# Reading a binder's grip on dihydrofolate reductase

The target is dihydrofolate reductase from a Clostridiales bacterium, possibly a single domain of it. The binder is a minibinder of 73 residues.

Target sequence: MQAIVAVDLNYAIGNKGQMLYHLPDDLKHFARITRGKTLVMGRATLESLPGGKPLKDRLNIVLTRNRDYQAEGAVVLHSTQELAEYIADIPPDDVMLIGGDSLYHELIDCCDKAYVTKIDAVTQADSFFPNLDDKANWELVSCSPTQEQNGLHFSYCEYVNQMVEPLL

Starting binder, the first running best: RFDEYAEALSRGEEITEEIVQFLRDLLERAEAEGEDFSREFRERVEEAAENGDREAFFRVFVFIRLNFDPLVQ

Co-folded model of the target and the binder:
Amino acid sequence: MQAIVAVDLNYAIGNKGQMLYHLPDDLKHFARITRGKTLVMGRATLESLPGGKPLKDRLNIVLTRNRDYQAEGAVVLHSTQELAEYIADIPPDDVMLIGGDSLYHELIDCCDKAYVTKIDAVTQADSFFPNLDDKANWELVSCSPTQEQNGLHFSYCEYVNQMVEPLL
Amino acid sequence: RFDEYAEALSRGEEITEEIVQFLRDLLERAEAEGEDFSREFRERVEEAAENGDREAFFRVFVFIRLNFDPLVQ
């Protein structure tokens, strides 16, 4: 399983269910990387998507402990064991963890790769991504040249996990 | 042209008739190719344009990017 995220200097990813920054180039990057893949997300992340609905032409998995939760067009699972069983026959490179805060913290070490957009900015936030530079098992392997859009500087970085934990 | 309009809207630029017509033509072309946009979605597009609601109109472009990326490549 791989992860994809955009973070600011404080590793912030959201505030009150909304995007922190308007970066069309990062949305294009996200769309390109996730095309045709299976997405794994929490309830809050699904509800934050435009229209509050699953992304078209991709298998959308919502992982939540709420057994009564329902989402039209999504597969709702209730444990990491159910997730492991459901994705067992899907190539790991075709499964993307797309958030949010709780799932990133719970599952990031089960990912073998992370696509991390790094935005050189700070803003008010209530949701965060774990700092992979503080984790001994994660290694930064590349960053794009710094780009600029809307007065914001950002880079597309990639991390690899040297000690992938089993999804249990 | 999609990327140019998305960038302009992300900067907070004005919703022009040119951008609105571009989006209408994109939706018509997509439906001719077998896509189905809800009446509610089309109403949100027109309402955002009428009200000059730049945030709502930008989120229409986010929706198209995330759900219909092949249409705008």

Every structure and every verdict on binding here is computed; none comes from a laboratory measurement.

## Helix 4, from P50 to R35

Does the step R59F with Q73L raise predicted binding? Binder R59 is on helix 4, lightly brushing target S48, L49 and P50. Q73 is in the end loop, just reaching target R35.

Prediction: It doesn't; it lowers it. F59 does settle against target P50, but L73 finds no lasting partner. Elsewhere, binder E35 loses its salt bridge with target K56, and D69 loses both its salt bridge with target R35 and its contact with A31. A plausible reading is that one more greasy contact doesn't repay two lost charge pairs. The running best stays as it is.

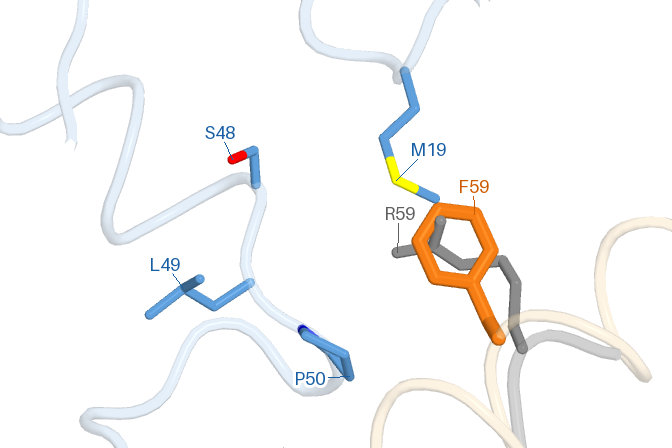
Close-up of R59F, with the old side chain in gray, the new one in orange, and target residues M19, S48, L49 and P50 in blue. Throughout, dashed lines are the polar contacts of just the one model drawn; the description keeps to bonds found in a majority of the models.

D69I with Q73W: good idea or bad idea for predicted binding? Binder D69, near the end of helix 4, rests against target A31 and forms a salt bridge with target R35. Q73 is again the loop residue near R35.

Prediction: Bad idea; binding drops sharply. I69 still touches A31 and R35, and W73 gains a contact with target R32. What disappears is the negative charge at position 69, and with it the salt bridge. That loss probably matters, since isoleucine offers R35 no opposite charge, though the two substitutions can't be separated. Neither is kept.

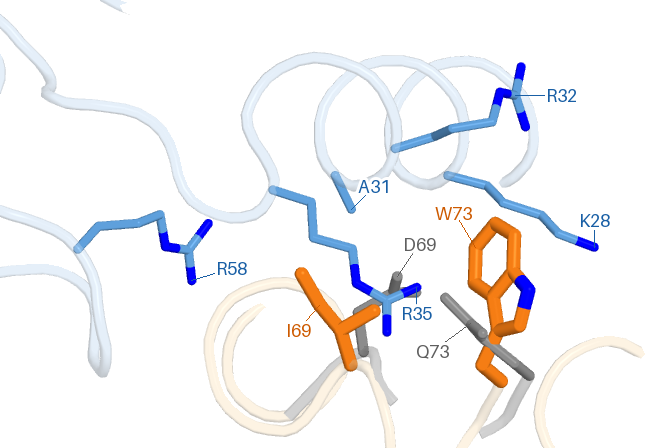
Close-up of D69I and Q73W beside target residues K28, A31, R32, R35 and R58.

## Helix 1 and its helix 4 neighbors, around H22, P24 and N150

Does the variant with E7K and E55R still hold onto the target as well as before, by prediction? Binder E7, on helix 1, lies at the fringe of target P24, Q149 and N150. Binder E55, on helix 4, hydrogen-bonds to target H22.

Prediction: No, it holds on far less well. The model can't place this variant reliably on the target, so there are no new contacts to interpret. Both substitutions turn a negative side chain positive, and E55R removes the glutamate that bonded to H22. Which change does the damage remains open. The running best is unchanged.

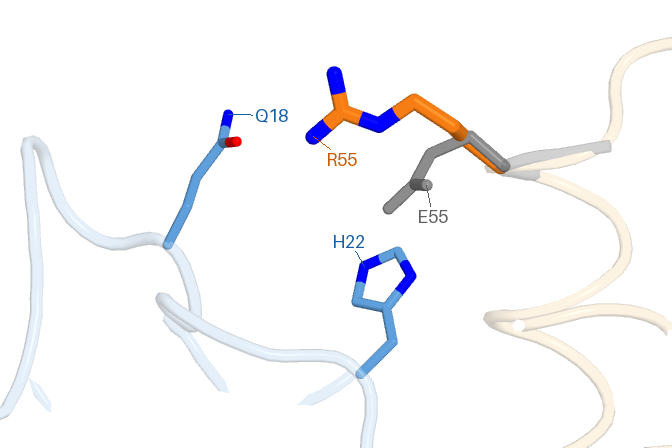
Close-up of E55R, laid onto the earlier design's pose, near target residues Q18 and H22.

Does F58L with R65Y bring about stronger predicted binding than that of the running best? Both positions are on helix 4. Binder F58 lies against target H22 and P24. Binder R65 lies along target L27, K28 and A31, with its positive charge close to that of K28.

Prediction: No, binding weakens. L58 keeps H22 but gives up P24. Y65 reaches P24, L27 and K28, drops A31, and removes the like-charge clash. Meanwhile binder S10 loses its hydrogen bond to target N150 and its contact with P24, and D3 no longer rests against K28. Relieving the repulsion seems not to compensate for those losses. Neither substitution is carried forward.

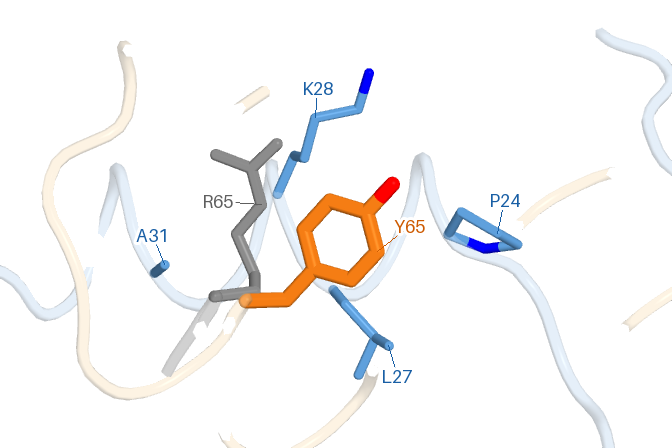
Close-up of R65Y beside target residues P24, L27, K28 and A31.

Does A6L with R11H help or hurt predicted binding? Both residues are on helix 1. Binder A6 touches target P24, and binder R11 lies against target N150.

Prediction: Hurts. Locally, little looks wrong: L6 still touches P24, and H11 keeps N150 while adding a hydrogen bond to it. The losses are nearby, where binder D3 leaves target K28 and F58 leaves P24. Perhaps the larger leucine crowds its neighbors, but the contacts don't prove it. The running best stands.

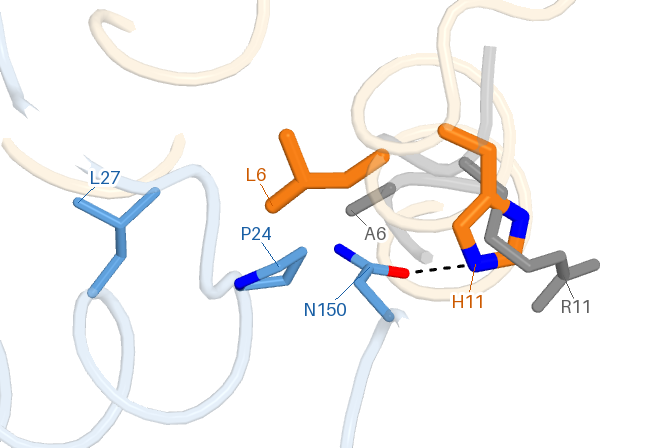
Close-up of R11H and A6L near target residues P24, L27 and N150.

## The K56 loop and the K28 helix

Does R59L with N67W raise predicted binding? Binder R59 only grazes the target. Binder N67, further along helix 4, lies against target K56, and its side chain hydrogen-bonds to that residue's backbone.

Prediction: It doesn't; it lowers it greatly. No dependable placement comes out of the model, so the contacts can't explain the result. Tryptophan is much bulkier than asparagine and lacks its amide group, which may make it a poor replacement at K56. R59L changed too, however, so the blame can't be assigned. Both are set aside.

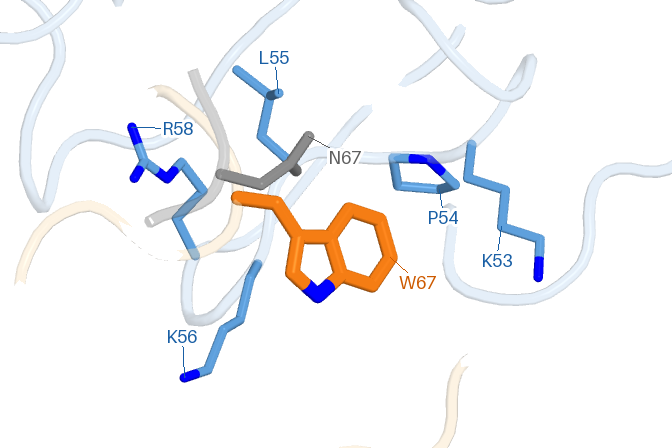
Close-up of N67W near target residues K53, P54, L55, K56 and R58.

S10N with R65T: good idea or bad idea for predicted binding? Binder S10, on helix 1, touches target H22 and P24 and hydrogen-bonds to N150. Binder R65, on helix 4, spans target L27, K28 and A31.

Prediction: Bad idea; binding drops a long way. Again the variant has no trustworthy pose, so its new contacts are unknown. Threonine is much shorter than arginine and may not cover the same stretch of the target helix. Asparagine at position 10 is also larger than serine, and either change could contribute. The running best remains in place.

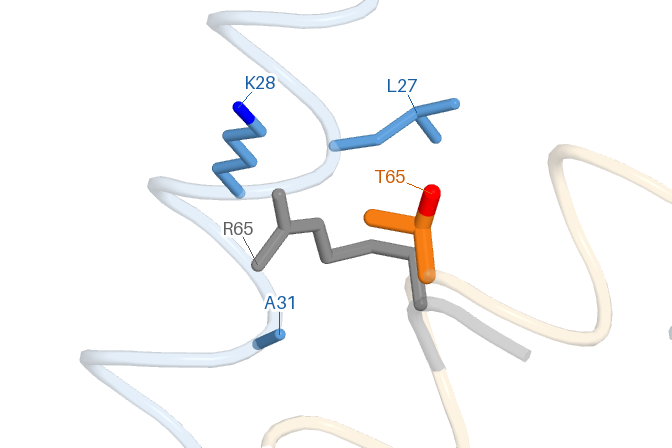
Close-up of R65T beside target residues L27, K28 and A31.

Does the variant with D3E and F58I still hold onto the target as well as before, by prediction? Binder D3, on helix 1, contacts target K28 and forms a salt bridge with it. Binder F58 covers target H22 and P24.

Prediction: No, it holds on much less well. E3 keeps its negative charge and still touches K28, yet the salt bridge is gone. I58 keeps H22 but not P24. Binder A6 also leaves P24, and R65 leaves A31. Isoleucine has no aromatic ring to lay against P24, a likely but unproven part of the loss. Neither substitution is adopted.

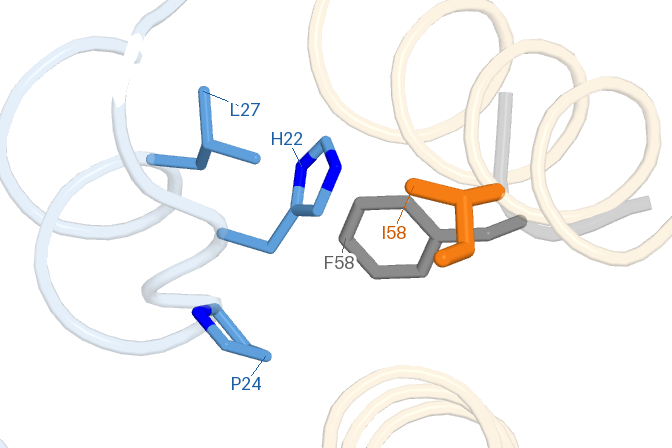
Close-up of F58I near target residues H22, P24 and L27.

Does E35Y with F68E bring about stronger predicted binding than that of the running best? Binder E35, in a loop, forms a salt bridge with target K56. Binder F68, on helix 4, lies against the same lysine.

Prediction: No, binding weakens severely. Y35 still touches K56, but without a charge to pair with it. E68 turns to target A31 and R35 and forms a salt bridge with R35, where binder D69 already has one. K56 therefore loses both its charge partner and the F68 ring, which may outweigh the new bridge. The design stays as it was.

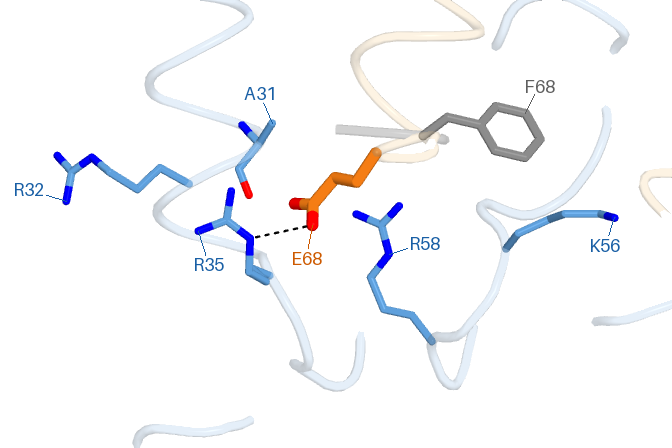
Close-up of F68E near target residues A31, R32, R35, K56 and R58.

Does R65Y with D69E help or hurt predicted binding? Binder R65 lies along target L27, K28 and A31. Binder D69 touches A31 and forms a salt bridge with target R35.

Prediction: Hurts, and badly. Y65 keeps L27 and K28, and E69 keeps the salt bridge, but both lose A31. Binder F58 gains L27, which doesn't rescue the design. Poorer cover over A31 is one possible reason, though it seems a small change for so large a fall. Neither residue is replaced in the running best.

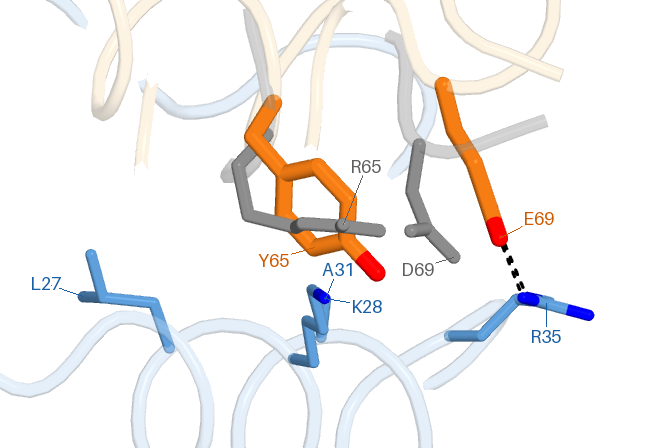
Close-up of R65Y and D69E beside target residues L27, K28, A31 and R35.

## The surface around P24, L27 and P50

Does A6F with F58Y raise predicted binding? Binder A6, on helix 1, is a small side chain against target P24. Binder F58, on helix 4, touches target H22 and P24.

Prediction: It does. F6 covers P24 and extends to target L27. Y58 keeps H22 but lets go of P24, so the two substitutions partly trade places there. Binder D3 loses its packing against K28 and R65 loses A31, so the gain isn't free. The larger aromatic surface at position 6 may account for it, but the pair was tested together. Both substitutions enter the running best.

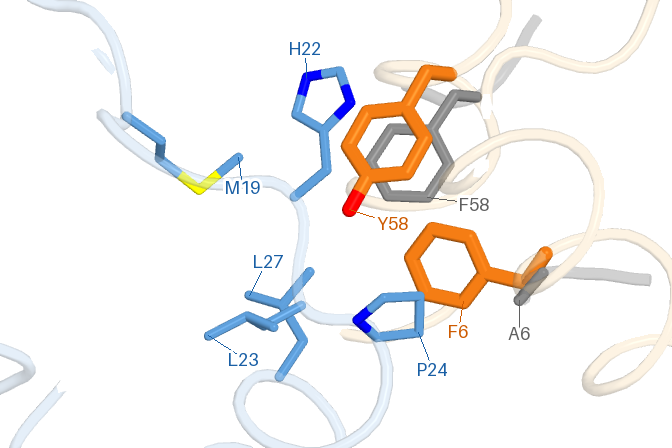
Close-up of F58Y and A6F near target residues M19, H22, L23, P24 and L27.

Y58T with F68Q: good idea or bad idea for predicted binding? In the updated running best, binder Y58 lies against target H22, and F68 against target K56.

Prediction: Bad idea; binding drops heavily. T58 has no lasting contact, and Q68 only skims K56. Binder R65 regains A31 and L66 reaches L27, but V62 loses target M19 and D69 loses A31. Two aromatic rings have been exchanged for smaller, more polar side chains, a likely cause overall, with no way to split it between them. The running best keeps Y58 and F68.

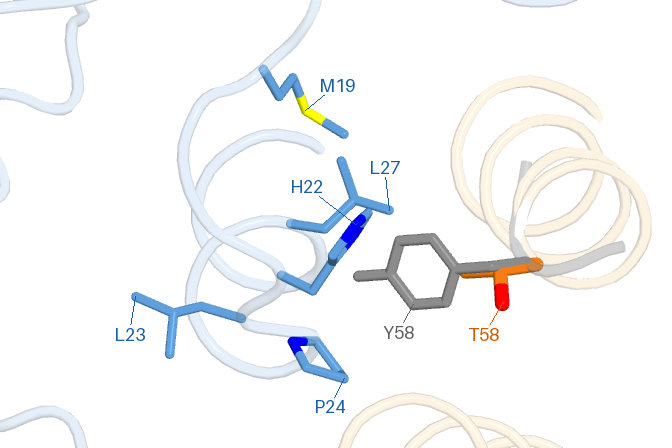
Close-up of Y58T near target residues M19, H22, L23, P24 and L27.

Does the variant with E40Y and L66D still hold onto the target as well as before, by prediction? Binder E40, on helix 3, has no lasting target contact. Binder L66, on helix 4, nestles among target F30, P50 and L55, while its backbone hydrogen-bonds to target R58.

Prediction: No, it holds on far less well. The model finds no reliable placement. Aspartate brings a negative charge to a greasy setting that suited leucine, which probably contributes. E40Y can't be cleared, since it was changed at the same time. Neither goes forward.

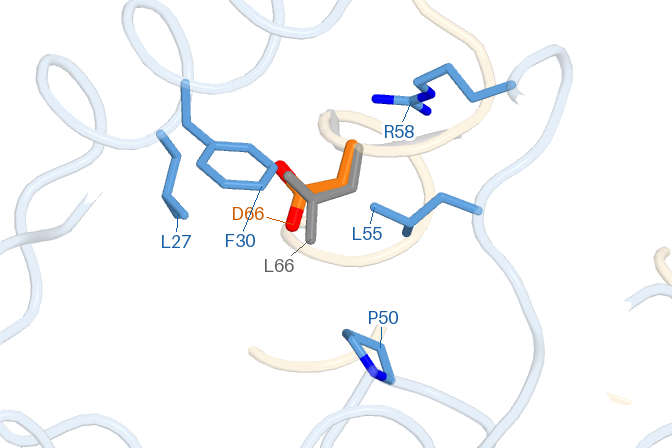
Close-up of L66D, laid onto the earlier design's pose, near target residues L27, F30, P50, L55 and R58.

Does R59Q with V62A bring about stronger predicted binding than that of the running best? Both are on helix 4. Binder R59 now hydrogen-bonds to target Q18, and binder V62 touches target M19, L27 and P50.

Prediction: Yes, stronger binding results. On paper the two positions lose contacts: Q59 merely grazes H22 and P50, and A62 keeps only P50. But binder L66 now reaches L27. The smaller alanine may leave room for that, though the pair can't be untangled. Both substitutions join the running best.

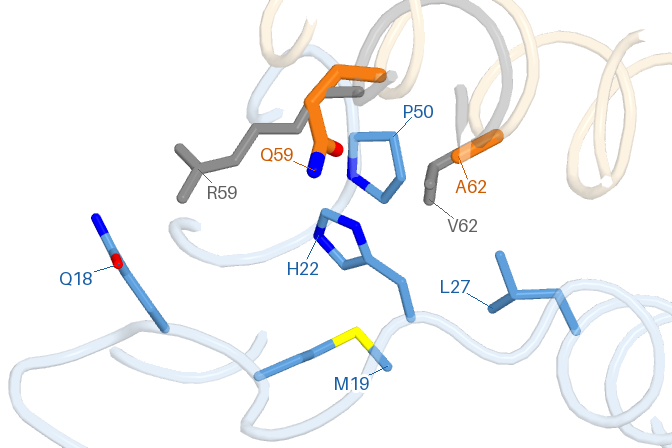
Close-up of V62A and R59Q near target residues Q18, M19, H22, L27 and P50.

## Position 65 and the binder's outer regions

Does A30G with R65Y help or hurt predicted binding? Binder A30, on helix 2, is away from the target. Binder R65 lies along target L27 and K28, its charge still near that of K28.

Prediction: Hurts, by a wide margin. Y65 touches L27, K28 and A31 and removes the repulsion. Binder E7 even forms a salt bridge with K28, and F63 gains target G51. Only D69's contact with A31 is lost. These contacts don't explain so large a drop, and G30 touches nothing on the target. The running best is kept.

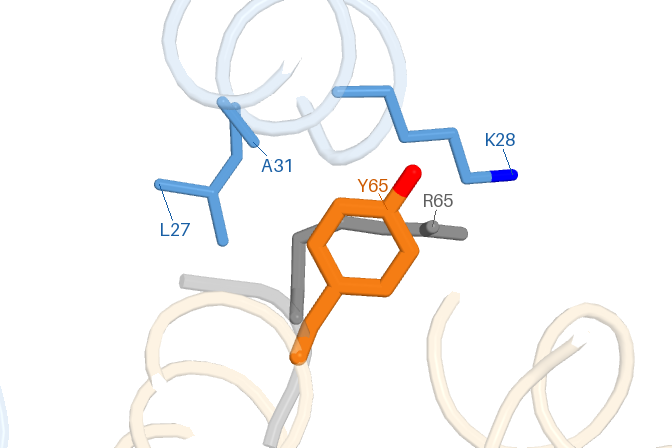
Close-up of R65Y beside target residues L27, K28 and A31.

Does F63E with R65Y raise predicted binding? Binder F63, on helix 4, lies against target P50. R65 is the same arginine beside K28.

Prediction: It doesn't; it lowers it. E63 still touches P50, and binder E40 gains a salt bridge with target K53. Y65 gains A31 but loses L27, and D69 loses A31. A charged glutamate probably suits P50 less well than a phenyl ring, though R65Y may share the blame. Both are dropped.

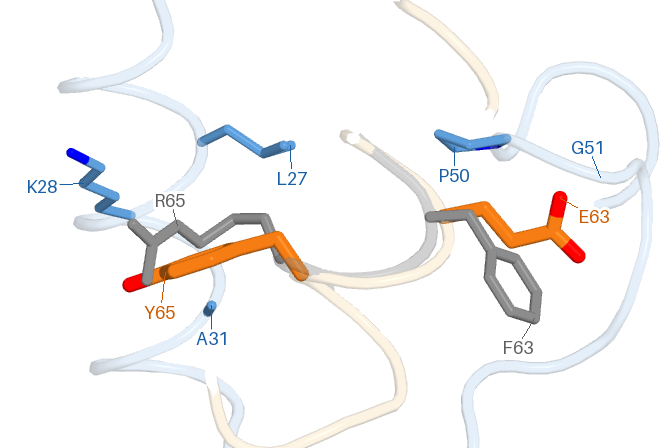
Close-up of R65Y and F63E near target residues L27, K28, A31, P50 and G51.

R44K with R65Y: good idea or bad idea for predicted binding? Binder R44, on helix 3, makes only slight contact with target G51. R65 is as before.

Prediction: Bad idea; binding drops. K44 loses that slight contact. Y65 exchanges L27 for A31, while binder L66 gains A31 and D69 loses it. With R44K so peripheral, the change at 65 is the likelier source, but that is an inference. The running best retains both arginines.

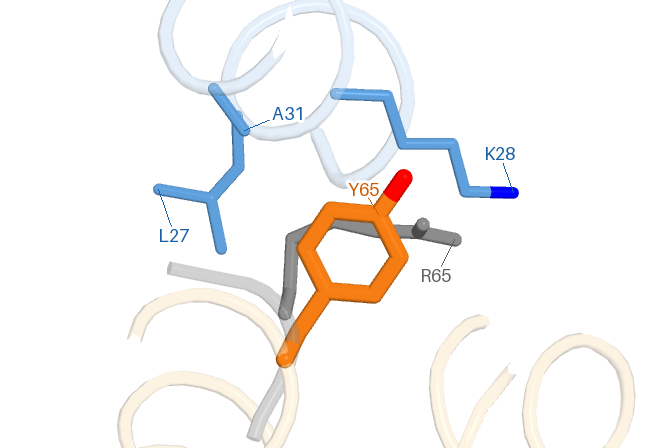
Close-up of R65Y beside target residues L27, K28 and A31.

Does the variant with E14P and N51E still hold onto the target as well as before, by prediction? Binder E14 is in a loop and N51 on helix 3; neither has a lasting target contact.

Prediction: Yes, about as well. P14 and E51 also stay clear of the target. Binder N67 loses its contact with target L55, with no visible cost. The distance of both positions from the interface probably explains the flat result. With nothing gained, the running best is not updated.

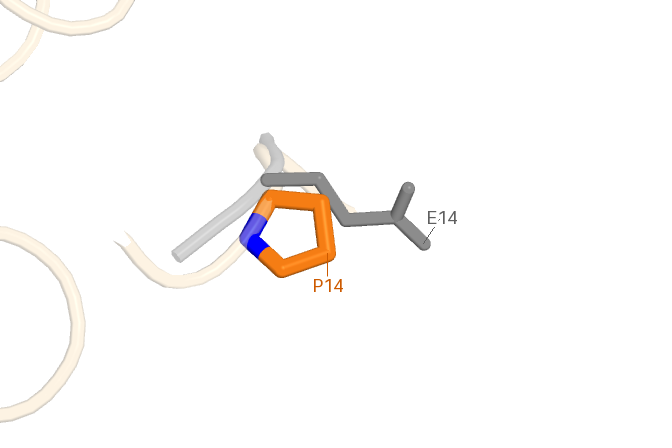
Close-up of E14P, with no target residue close enough to be drawn.

## What this target wants from a binder

The overall best carries A6F, F58Y, R59Q and V62A, and is predicted to bind far better than the start.

Final binder: RFDEYFEALSRGEEITEEIVQFLRDLLERAEAEGEDFSREFRERVEEAAENGDREAFYQVFAFIRLNFDPLVQ

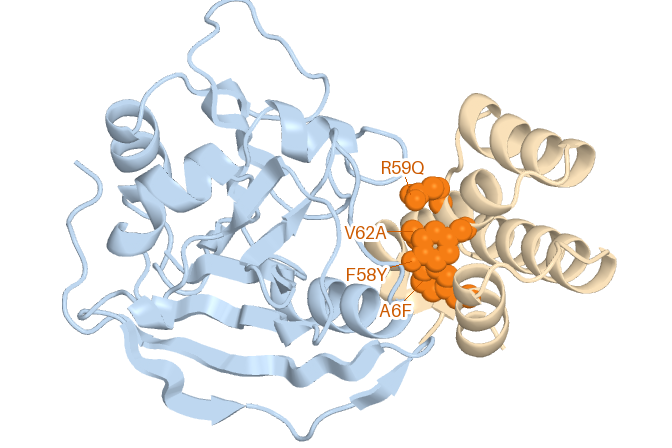
The whole final complex, with the target in pale blue, the binder in pale orange, and the side chains that differ from the start as orange spheres.

The predictions favor a binder that lays helix 1 and helix 4 against target H22, P24, L27, A31 and P50, with polar and charged contacts around them. Because substitutions came in pairs, these lessons are leanings rather than proofs.

At binder position 6, a large aromatic side chain reaching P24 and L27 is favored; leucine appeared in a weaker pair. At position 58, an aromatic ring against H22 looks best, since leucine, isoleucine and threonine all came with losses. Position 62 can be small, and position 59 tolerates glutamine. Position 66 wants a greasy side chain among L27, F30, P50 and L55, and position 63 seems to prefer phenylalanine at P50.

Charge needs matching. Keep a negative side chain at binder 3 for K28, at 35 for K56 and at 69 for R35. Aspartate looks safer than glutamate at 3 and 69, though neither swap was tried alone. Keep F68 and N67 near K56, S10 near N150, and E55 near H22.

Position 65 warns against easy reasoning. Arginine sits close to the like-charged K28, yet every step replacing it with tyrosine or threonine was predicted to weaken binding, always alongside another substitution. Avoid trading it away merely to relieve that repulsion. Avoid, too, judging a substitution by its own new contact alone: several gained one while their neighbors lost theirs.